Fitting a minibinder to a SiaC family protein

A binder for this site has to cover aromatic and aliphatic side chains that lie right beside hydroxyls, charges and exposed backbone. Burying the greasy groups is usually favorable, while taking water away from the polar ones has a price. The surface belongs to a SiaC family regulatory phosphoprotein domain-containing protein from Bacteroidota, and its partner here is a 64-residue minibinder. All the structures and binding effects that follow are computed rather than measured.

The target sequence is: MKDLIIKETEKTPSVSLGTNGILKIEGRSIPEDAAKFFKPILDWTREFTAPEIRIDIKLEYFNTSSSKFILEMLRLIEGNPSNDNVLVNWFYEEGDLDVLESGQYFESIIGIPFKYIEYEEL

The starting binder is: SIDYVKNFDLDDPEELAFVVKFFGIQSGRAKEMDKRLEAIRGGSKEALEEFKEAFNDRERRYRQ

The two are predicted to dock like this:
Amino acid sequence: MKDLIIKETEKTPSVSLGTNGILKIEGRSIPEDAAKFFKPILDWTREFTAPEIRIDIKLEYFNTSSSKFILEMLRLIEGNPSNDNVLVNWFYEEGDLDVLESGQYFESIIGIPFKYIEYEEL
Amino acid sequence: SIDYVKNFDLDDPEELAFVVKFFGIQSGRAKEMDKRLEAIRGGSKEALEEFKEAFNDRERRYRQ
């Protein structure tokens, strides 16, 4: 299998899913059709496994439709017995409690440890 | 007007809980939505319709 790369748009994030176990989603996620946008991401994730997985999620904004598919992606990774050492780096802007609390809710309902990384916009 | 909530299977208890709770977090209404979820689970059609309206209203704002 190959890396999955999706270029950022105004309404959809950049996505970089590396077969080396480094997965990145960054930007804004307010797609018109979240199921269509996330389908290739979920299909890739179903085939993916690695001995060490780091998932960097840096979404300055995302809608509830996107959150459903982000949860599904994380649960596919958690549920694959060939995966090991899984960590989510959840990035949030200083003062954006909604994004922080969104990450905390994801962690409360899945078995993957999260690290919360605060940043400042320049 | 578009019915954005229909993209979720609200007859699935797990999906219902996720959608209502996550909406509460993202809208700053987490405590209110926790109470609403319990009312919906208890069969309140009013609570369900109020949630659908609030959800669609918020999703609609991203289209403008």

The binder approaches with its first and third helices and a loop near its N terminus. Each trial makes one mutation in the parent sequence, meaning the best design so far, and only an improvement is carried forward.

Is predicted binding worse or better with Gln26Asn? Neither; it is about the same. In the binder's first helix, Gln26 hydrogen bonds to the backbone of target Phe62 and Thr64 and to the Thr64 hydroxyl. Asparagine is one carbon shorter, but its amide reaches the same partners.

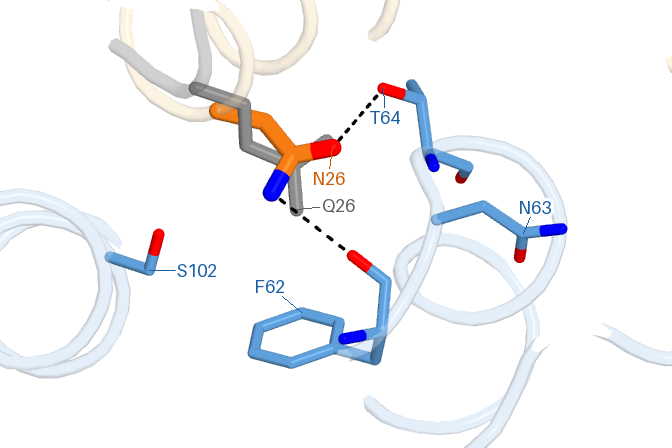
Gln26Asn, with the old side chain in gray, the new one in orange, and target Phe62, Asn63, Thr64 and Ser102 in blue. These views use one predicted model apiece and draw its polar contacts as dashes; only those that persist from model to model count as bonds in the text.

Does Phe18His damage the interface? Yes, binding is predicted to suffer. Phe18, in the first helix, nestles among target Ser67, Lys68, Leu71, Tyr105, Phe106 and Ile109. The histidine variant cannot be placed reliably, so its contacts are unknown, but a smaller, polar ring probably suits this largely hydrophobic patch poorly.

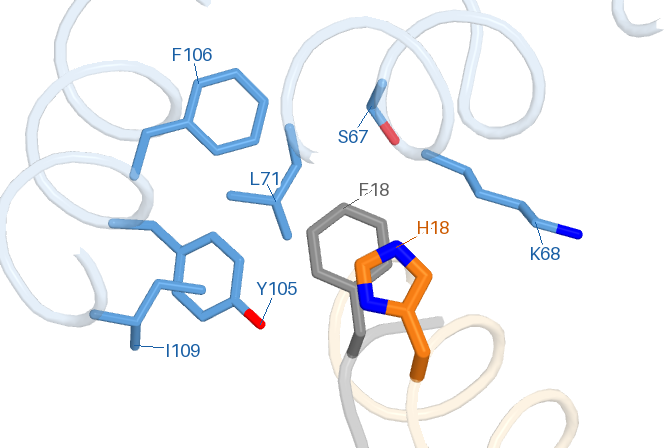
Phe18His among target Leu71, Tyr105, Phe106 and Ile109.

Is the interaction likely to be reinforced by Asn7Asp? No, the prediction is essentially unchanged. Asn7, in the binder's early loop, only grazes target Lys68. Aspartate makes a backbone hydrogen bond to that lysine and touches target Phe69, but also sits near the like charge of target Asp33. These effects may cancel.

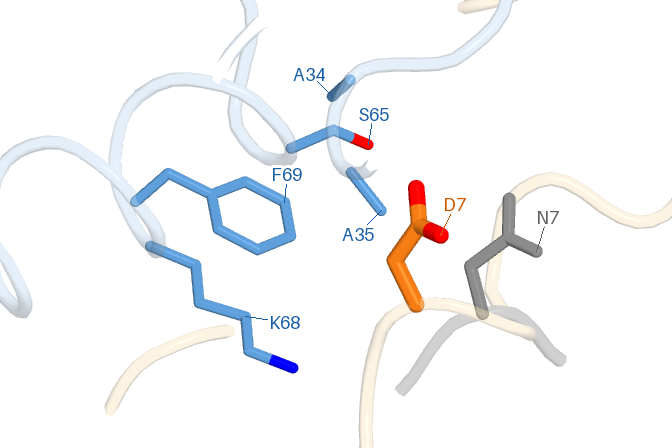
Asn7Asp near target Ala35, Ser65, Lys68 and Phe69.

Which better describes Arg63Thr, a stronger binder than the parent sequence or a weaker one? A stronger one, by prediction, and it is carried forward. Arg63, at the end of the third helix, forms a salt bridge with target Glu32 and hydrogen bonds to its backbone. Threonine still touches Glu32, hydrogen bonds to target Asn63, and uses its own backbone to bond to target Lys11.

Nearby, binder Glu59 gains contact with target Thr64 and the Ser65 backbone, while binder Arg58 and Tyr62 lose hydrogen bonds to target Tyr61. The shorter side chain may let the helix settle into a better position.

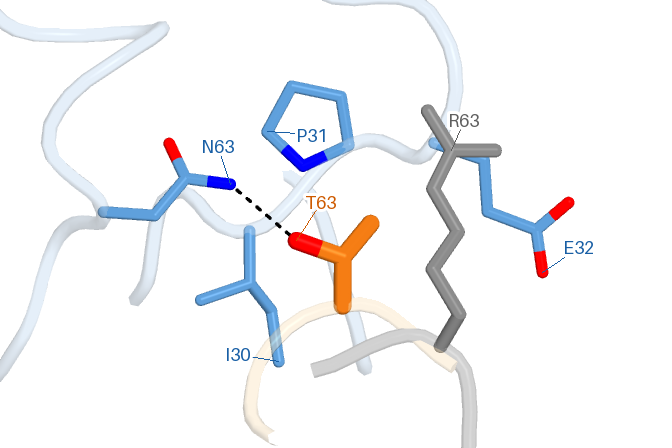
Arg63Thr, with the old binder laid onto the new pose, beside target Ile30, Pro31, Glu32 and Asn63.

Where does Phe22His land relative to the parent sequence? Below it in predicted binding. Phe22, in the first helix, lies against target Phe62, Thr64, Ser67, Ser102, Tyr105 and Phe106. Histidine keeps the aromatic neighbors and hydrogen bonds to both serines, but those bonds apparently do not repay the cost of burying a polar ring.

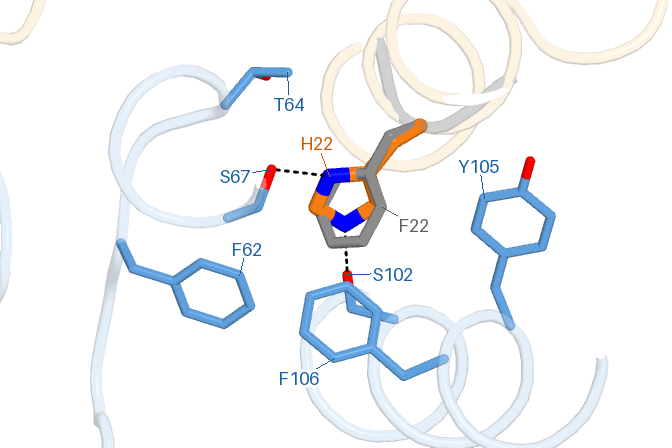
Phe22His among target Phe62, Ser67, Ser102, Tyr105 and Phe106.

What should we expect Glu59Asp to do to binding, if anything? It is predicted to weaken it. From the third helix, Glu59 rests against target Asn63 and Thr64 and hydrogen bonds to the Thr64 and Ser65 backbone and the Ser65 hydroxyl. Aspartate has the same charge but holds no lasting contact, which suggests that reach is what matters.

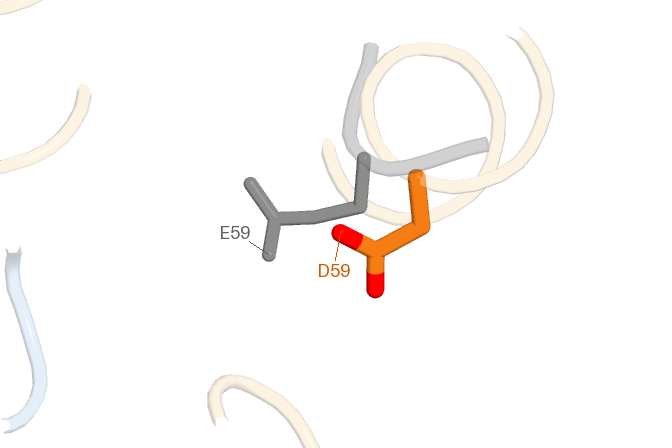
Glu59Asp, with the old binder laid onto the new pose and no target residue close enough to draw.

Does modelled binding get worse or better with Phe8Tyr? Worse. Phe8, in the early loop, covers target Thr64, Ser65 and Lys68. The added hydroxyl may be hard to accommodate there, although the variant yields no dependable structure to confirm this.

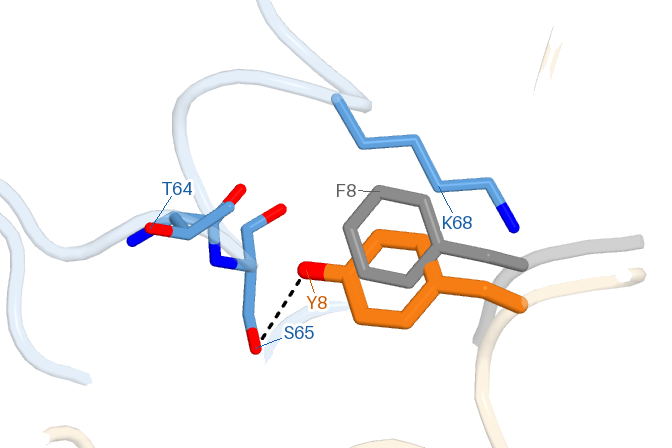
Phe8Tyr beside target Thr64, Ser65 and Lys68.

Does Glu15Asp harm the interface? No, binding is expected to hold. Glu15, in the first helix, forms a salt bridge with target Lys68, and aspartate preserves it, perhaps because the flexible lysine can adjust. Binder Asn7 loses a backbone hydrogen bond to that lysine at no evident cost.

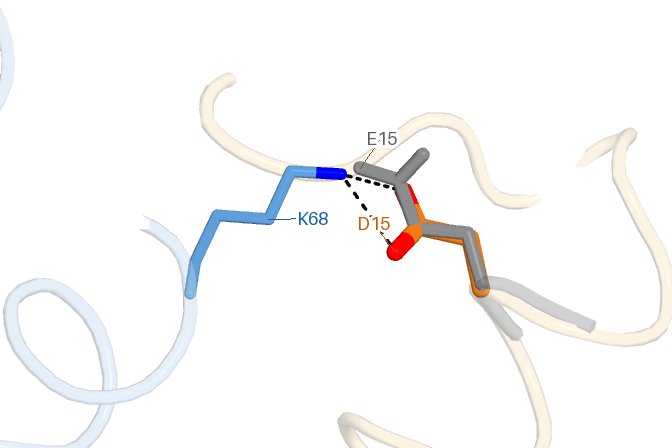
Glu15Asp beside target Lys68.

Is Gln26Phe likely to reinforce the interaction? No, it is predicted to undermine it. The ring touches target Phe62 and Thr64 but cannot make glutamine's hydrogen bonds. Binder Phe22 also loses contact with target Thr64, and binder Ile25 with target Glu101, so the bulky ring may be disturbing its neighbors.

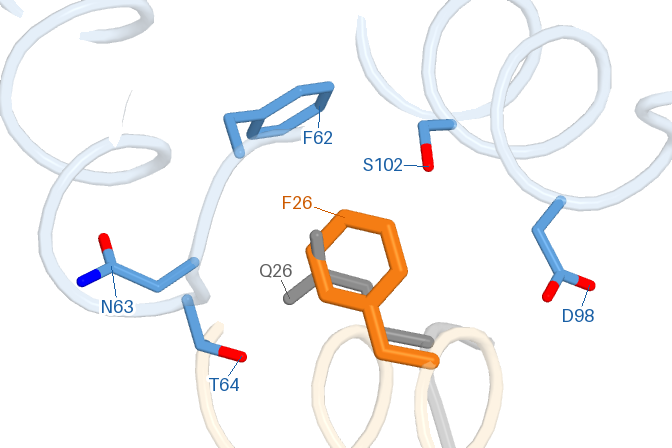
Gln26Phe near target Phe62, Thr64, Asp98 and Ser102.

Is the Phe22Met variant a stronger or a weaker binder than the parent sequence? It is predicted to be far stronger, and Met22 joins Thr63 in the parent sequence. Methionine keeps the contacts with target Thr64, Ser67, Ser102, Tyr105 and Phe106, and gives up Phe62. The contacts alone do not explain so large a gain. Plausibly, a flexible nonpolar chain fits this space better than a rigid ring.

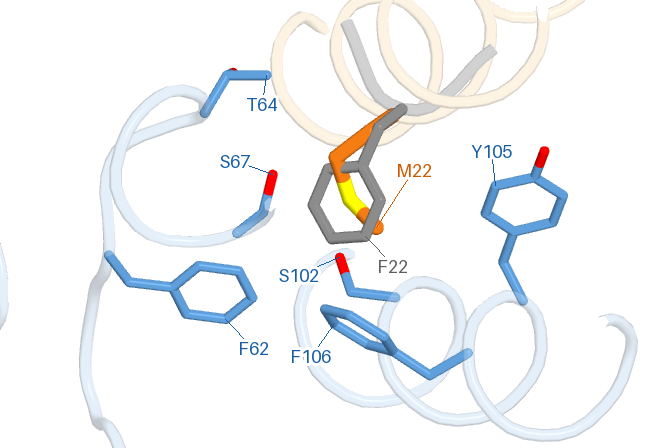
Phe22Met among target Phe62, Thr64, Ser67, Ser102, Tyr105 and Phe106.

Where does Gln26Leu stand against this new parent sequence? On par, as computed. Leucine replaces the hydrogen bonds to target Phe62 and Thr64 with nonpolar contact, and binder Ile25 picks up target Ser102. Since leucine and asparagine are both tolerated, phenylalanine's problem looks more like size or shape than lost bonds, though it was tested before Met22 was in place.

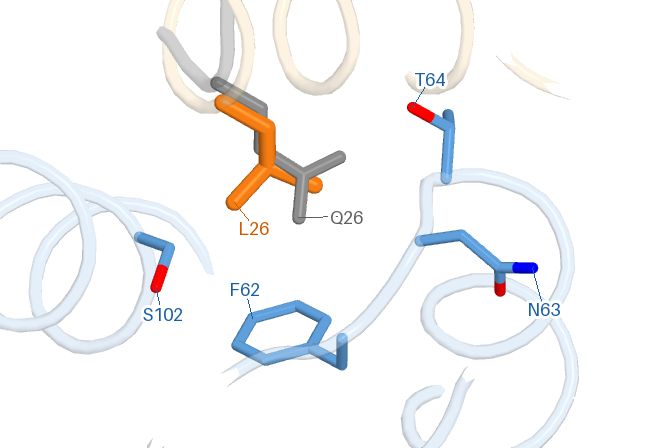
Gln26Leu near target Phe62, Asn63, Thr64 and Ser102.

What would Glu15Gln do to predicted binding strength? Probably nothing. The salt bridge with target Lys68 gives way to a glancing contact from the neutral amide. Together with the aspartate result, this suggests that the charge pair contributes little, as is common when water can compete for both partners.

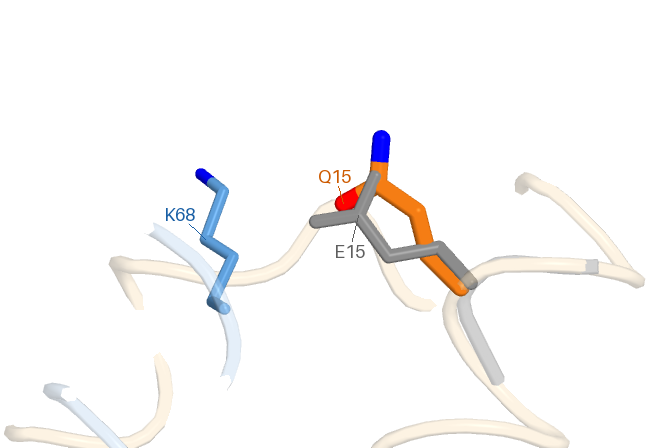
Glu15Gln beside target Lys68.

Is binding expected to be worse or better with Met22Thr? Worse. Of methionine's partners, threonine retains only target Thr64, leaving Ser67, Ser102, Tyr105 and Phe106 out of reach. Binder Thr63 also loses its contacts with target Glu32 and Asn63. A short, polar side chain seems unable to fill the space that methionine occupies.

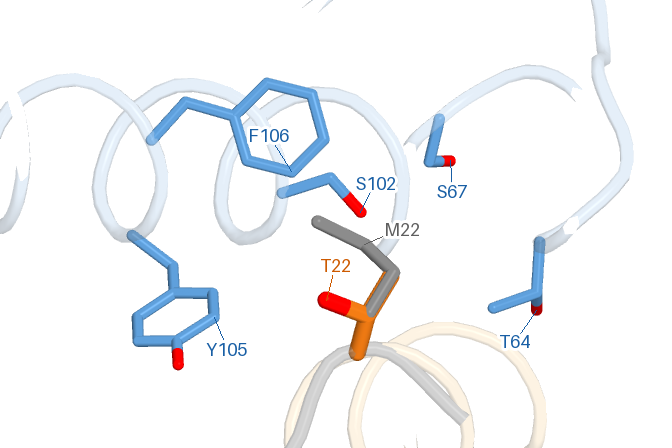
Met22Thr among target Thr64, Ser67, Ser102, Tyr105 and Phe106.

Does Tyr62Leu damage the interface? No, it brings a large predicted benefit, and Leu62 enters the parent sequence. Both side chains lean on target Tyr61 from the third helix, so the visible differences lie elsewhere. Hydrogen bonds form from binder Arg58 to target Tyr61, binder Glu59 to target Asn63, and binder Gln26 to target Ser67, while binder Thr63 loses its bond to target Asn63. A smaller aliphatic residue may let the helix sit more comfortably against the target loop.

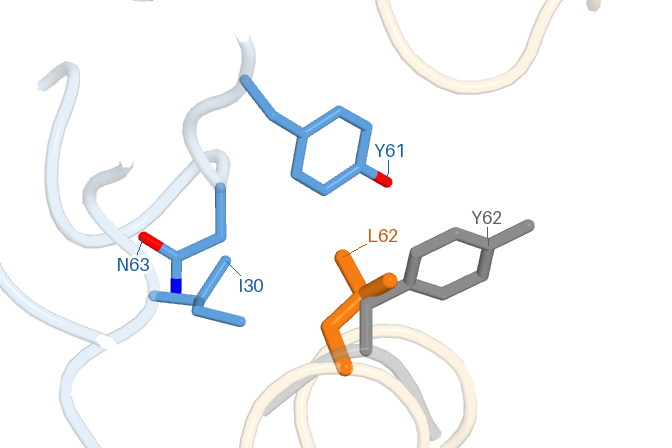
Tyr62Leu beside target Ile30, Tyr61 and Asn63.

Is the interaction likely to be strengthened by Ile25Lys? No, it is modelled as weaker. Ile25, in the first helix, touches target Glu101 and Tyr105. Lysine keeps only Tyr105 and forms no salt bridge, despite the acidic residues nearby. Compact hydrophobic contact appears more useful here than a complementary charge.

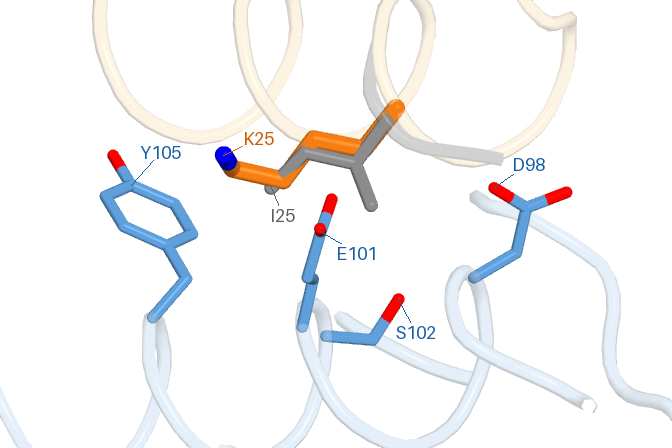
Ile25Lys near target Asp98, Glu101, Ser102 and Tyr105.

Does Arg58Phe make a stronger binder than the parent sequence or a weaker one? A weaker one, by prediction. Arg58, in the third helix, hydrogen bonds to target Tyr61, which phenylalanine merely brushes. Losing that bond is a plausible cause, and new contacts elsewhere, such as binder Thr63 with target Ile30, apparently do not compensate.

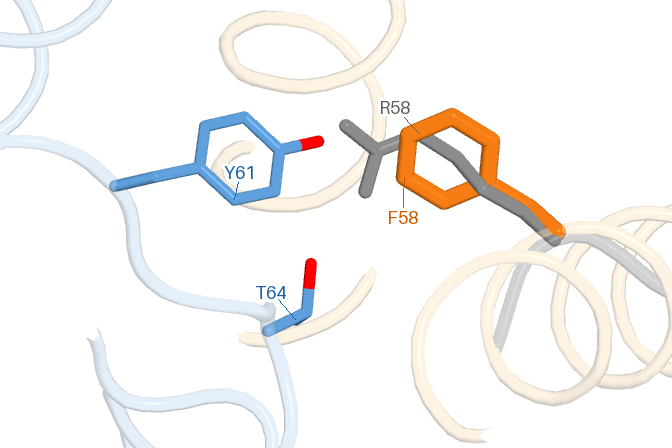
Arg58Phe beside target Tyr61 and Thr64.

Where does Glu14Tyr land relative to the parent sequence? Level with it in predicted binding. Glu14, in the first helix, has a salt bridge with target Arg75 in the starting design but by now scarcely reaches it. Tyrosine finds no stable partner, so there seems little to lose or gain.

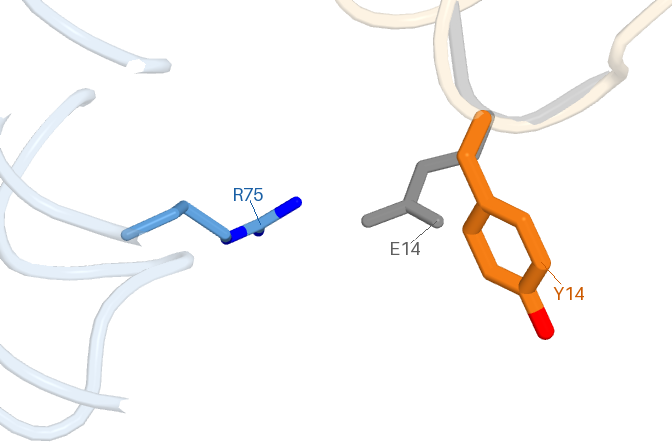
Glu14Tyr near target Arg75.

What effect, if any, should we expect from Ala17Met? Essentially none on computed binding. Ala17, also in the first helix, skims target Tyr105, and methionine does no more despite its length. Extra hydrophobic surface presumably helps only where the target can bury it.

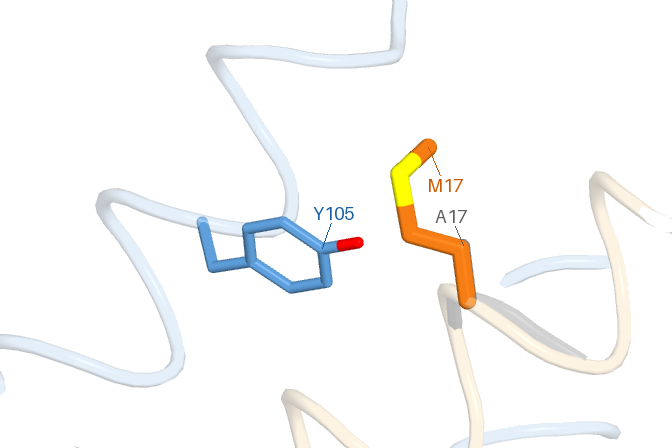
Ala17Met near target Tyr105.

Is predicted binding worse or better with Leu62Val? Neither, so leucine stays. Valine also rests on target Tyr61. The hydrogen bonds from binder Gln26 to target Ser67 and binder Glu59 to target Asn63 disappear, while binder Thr63 regains its bond to target Asn63. The lost bonds are therefore unlikely to be the whole reason leucine outperforms tyrosine, and compact aliphatic character fits both results better.

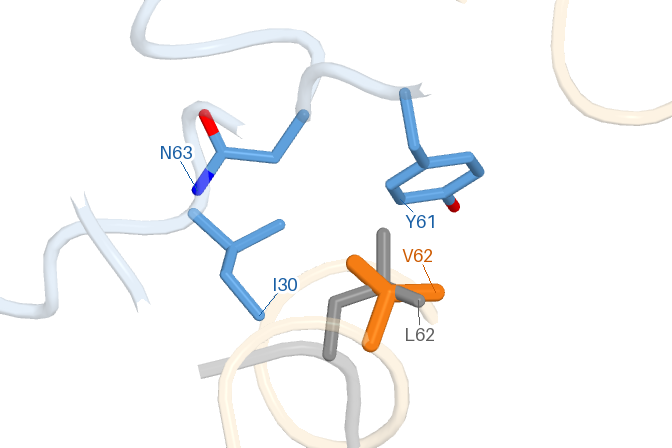
Leu62Val beside target Ile30, Tyr61 and Asn63.

The best design in the series is Arg63Thr + Phe22Met + Tyr62Leu. It ranks far above the start in predicted binding, and its interface is modelled with confidence.

Its sequence is: SIDYVKNFDLDDPEELAFVVKMFGIQSGRAKEMDKRLEAIRGGSKEALEEFKEAFNDRERRLTQ

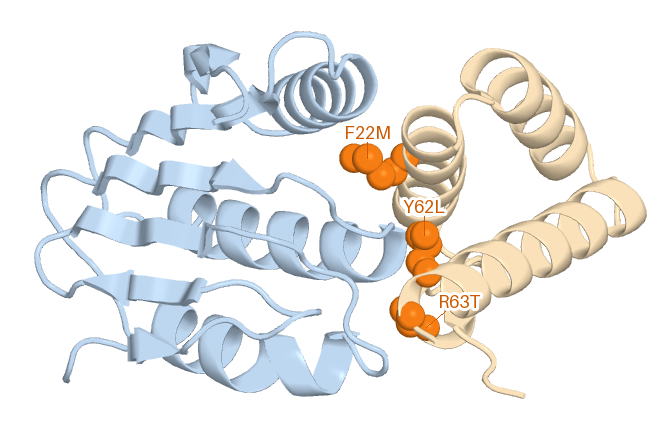
The whole final complex, with the target in pale blue, the binder in pale orange, and side chains that differ from the start as orange spheres.

The predictions favor a binder whose first helix presents nonpolar side chains to the target surface around Tyr105 and Phe106. That means phenylalanine at binder position 18, flexible methionine at 22 and isoleucine at 25, supported by phenylalanine at loop position 8. Position 26 accepts a medium-sized side chain, either amide or aliphatic. Positions 7, 14, 15 and 17 are indifferent to the mutations tried.

Along the third helix, the predictions favor long polar side chains followed by compact ones. Binder Arg58 reaches target Tyr61, and binder Glu59 reaches the backbone of target Thr64 and Ser65, while leucine or valine suits position 62 and threonine suits 63. The choices to avoid in the binder are histidine at 18 or 22, threonine at 22, lysine at 25, tyrosine at 8, a shortened acid at 59, and the aromatic rings tested at 26, 58 and 62.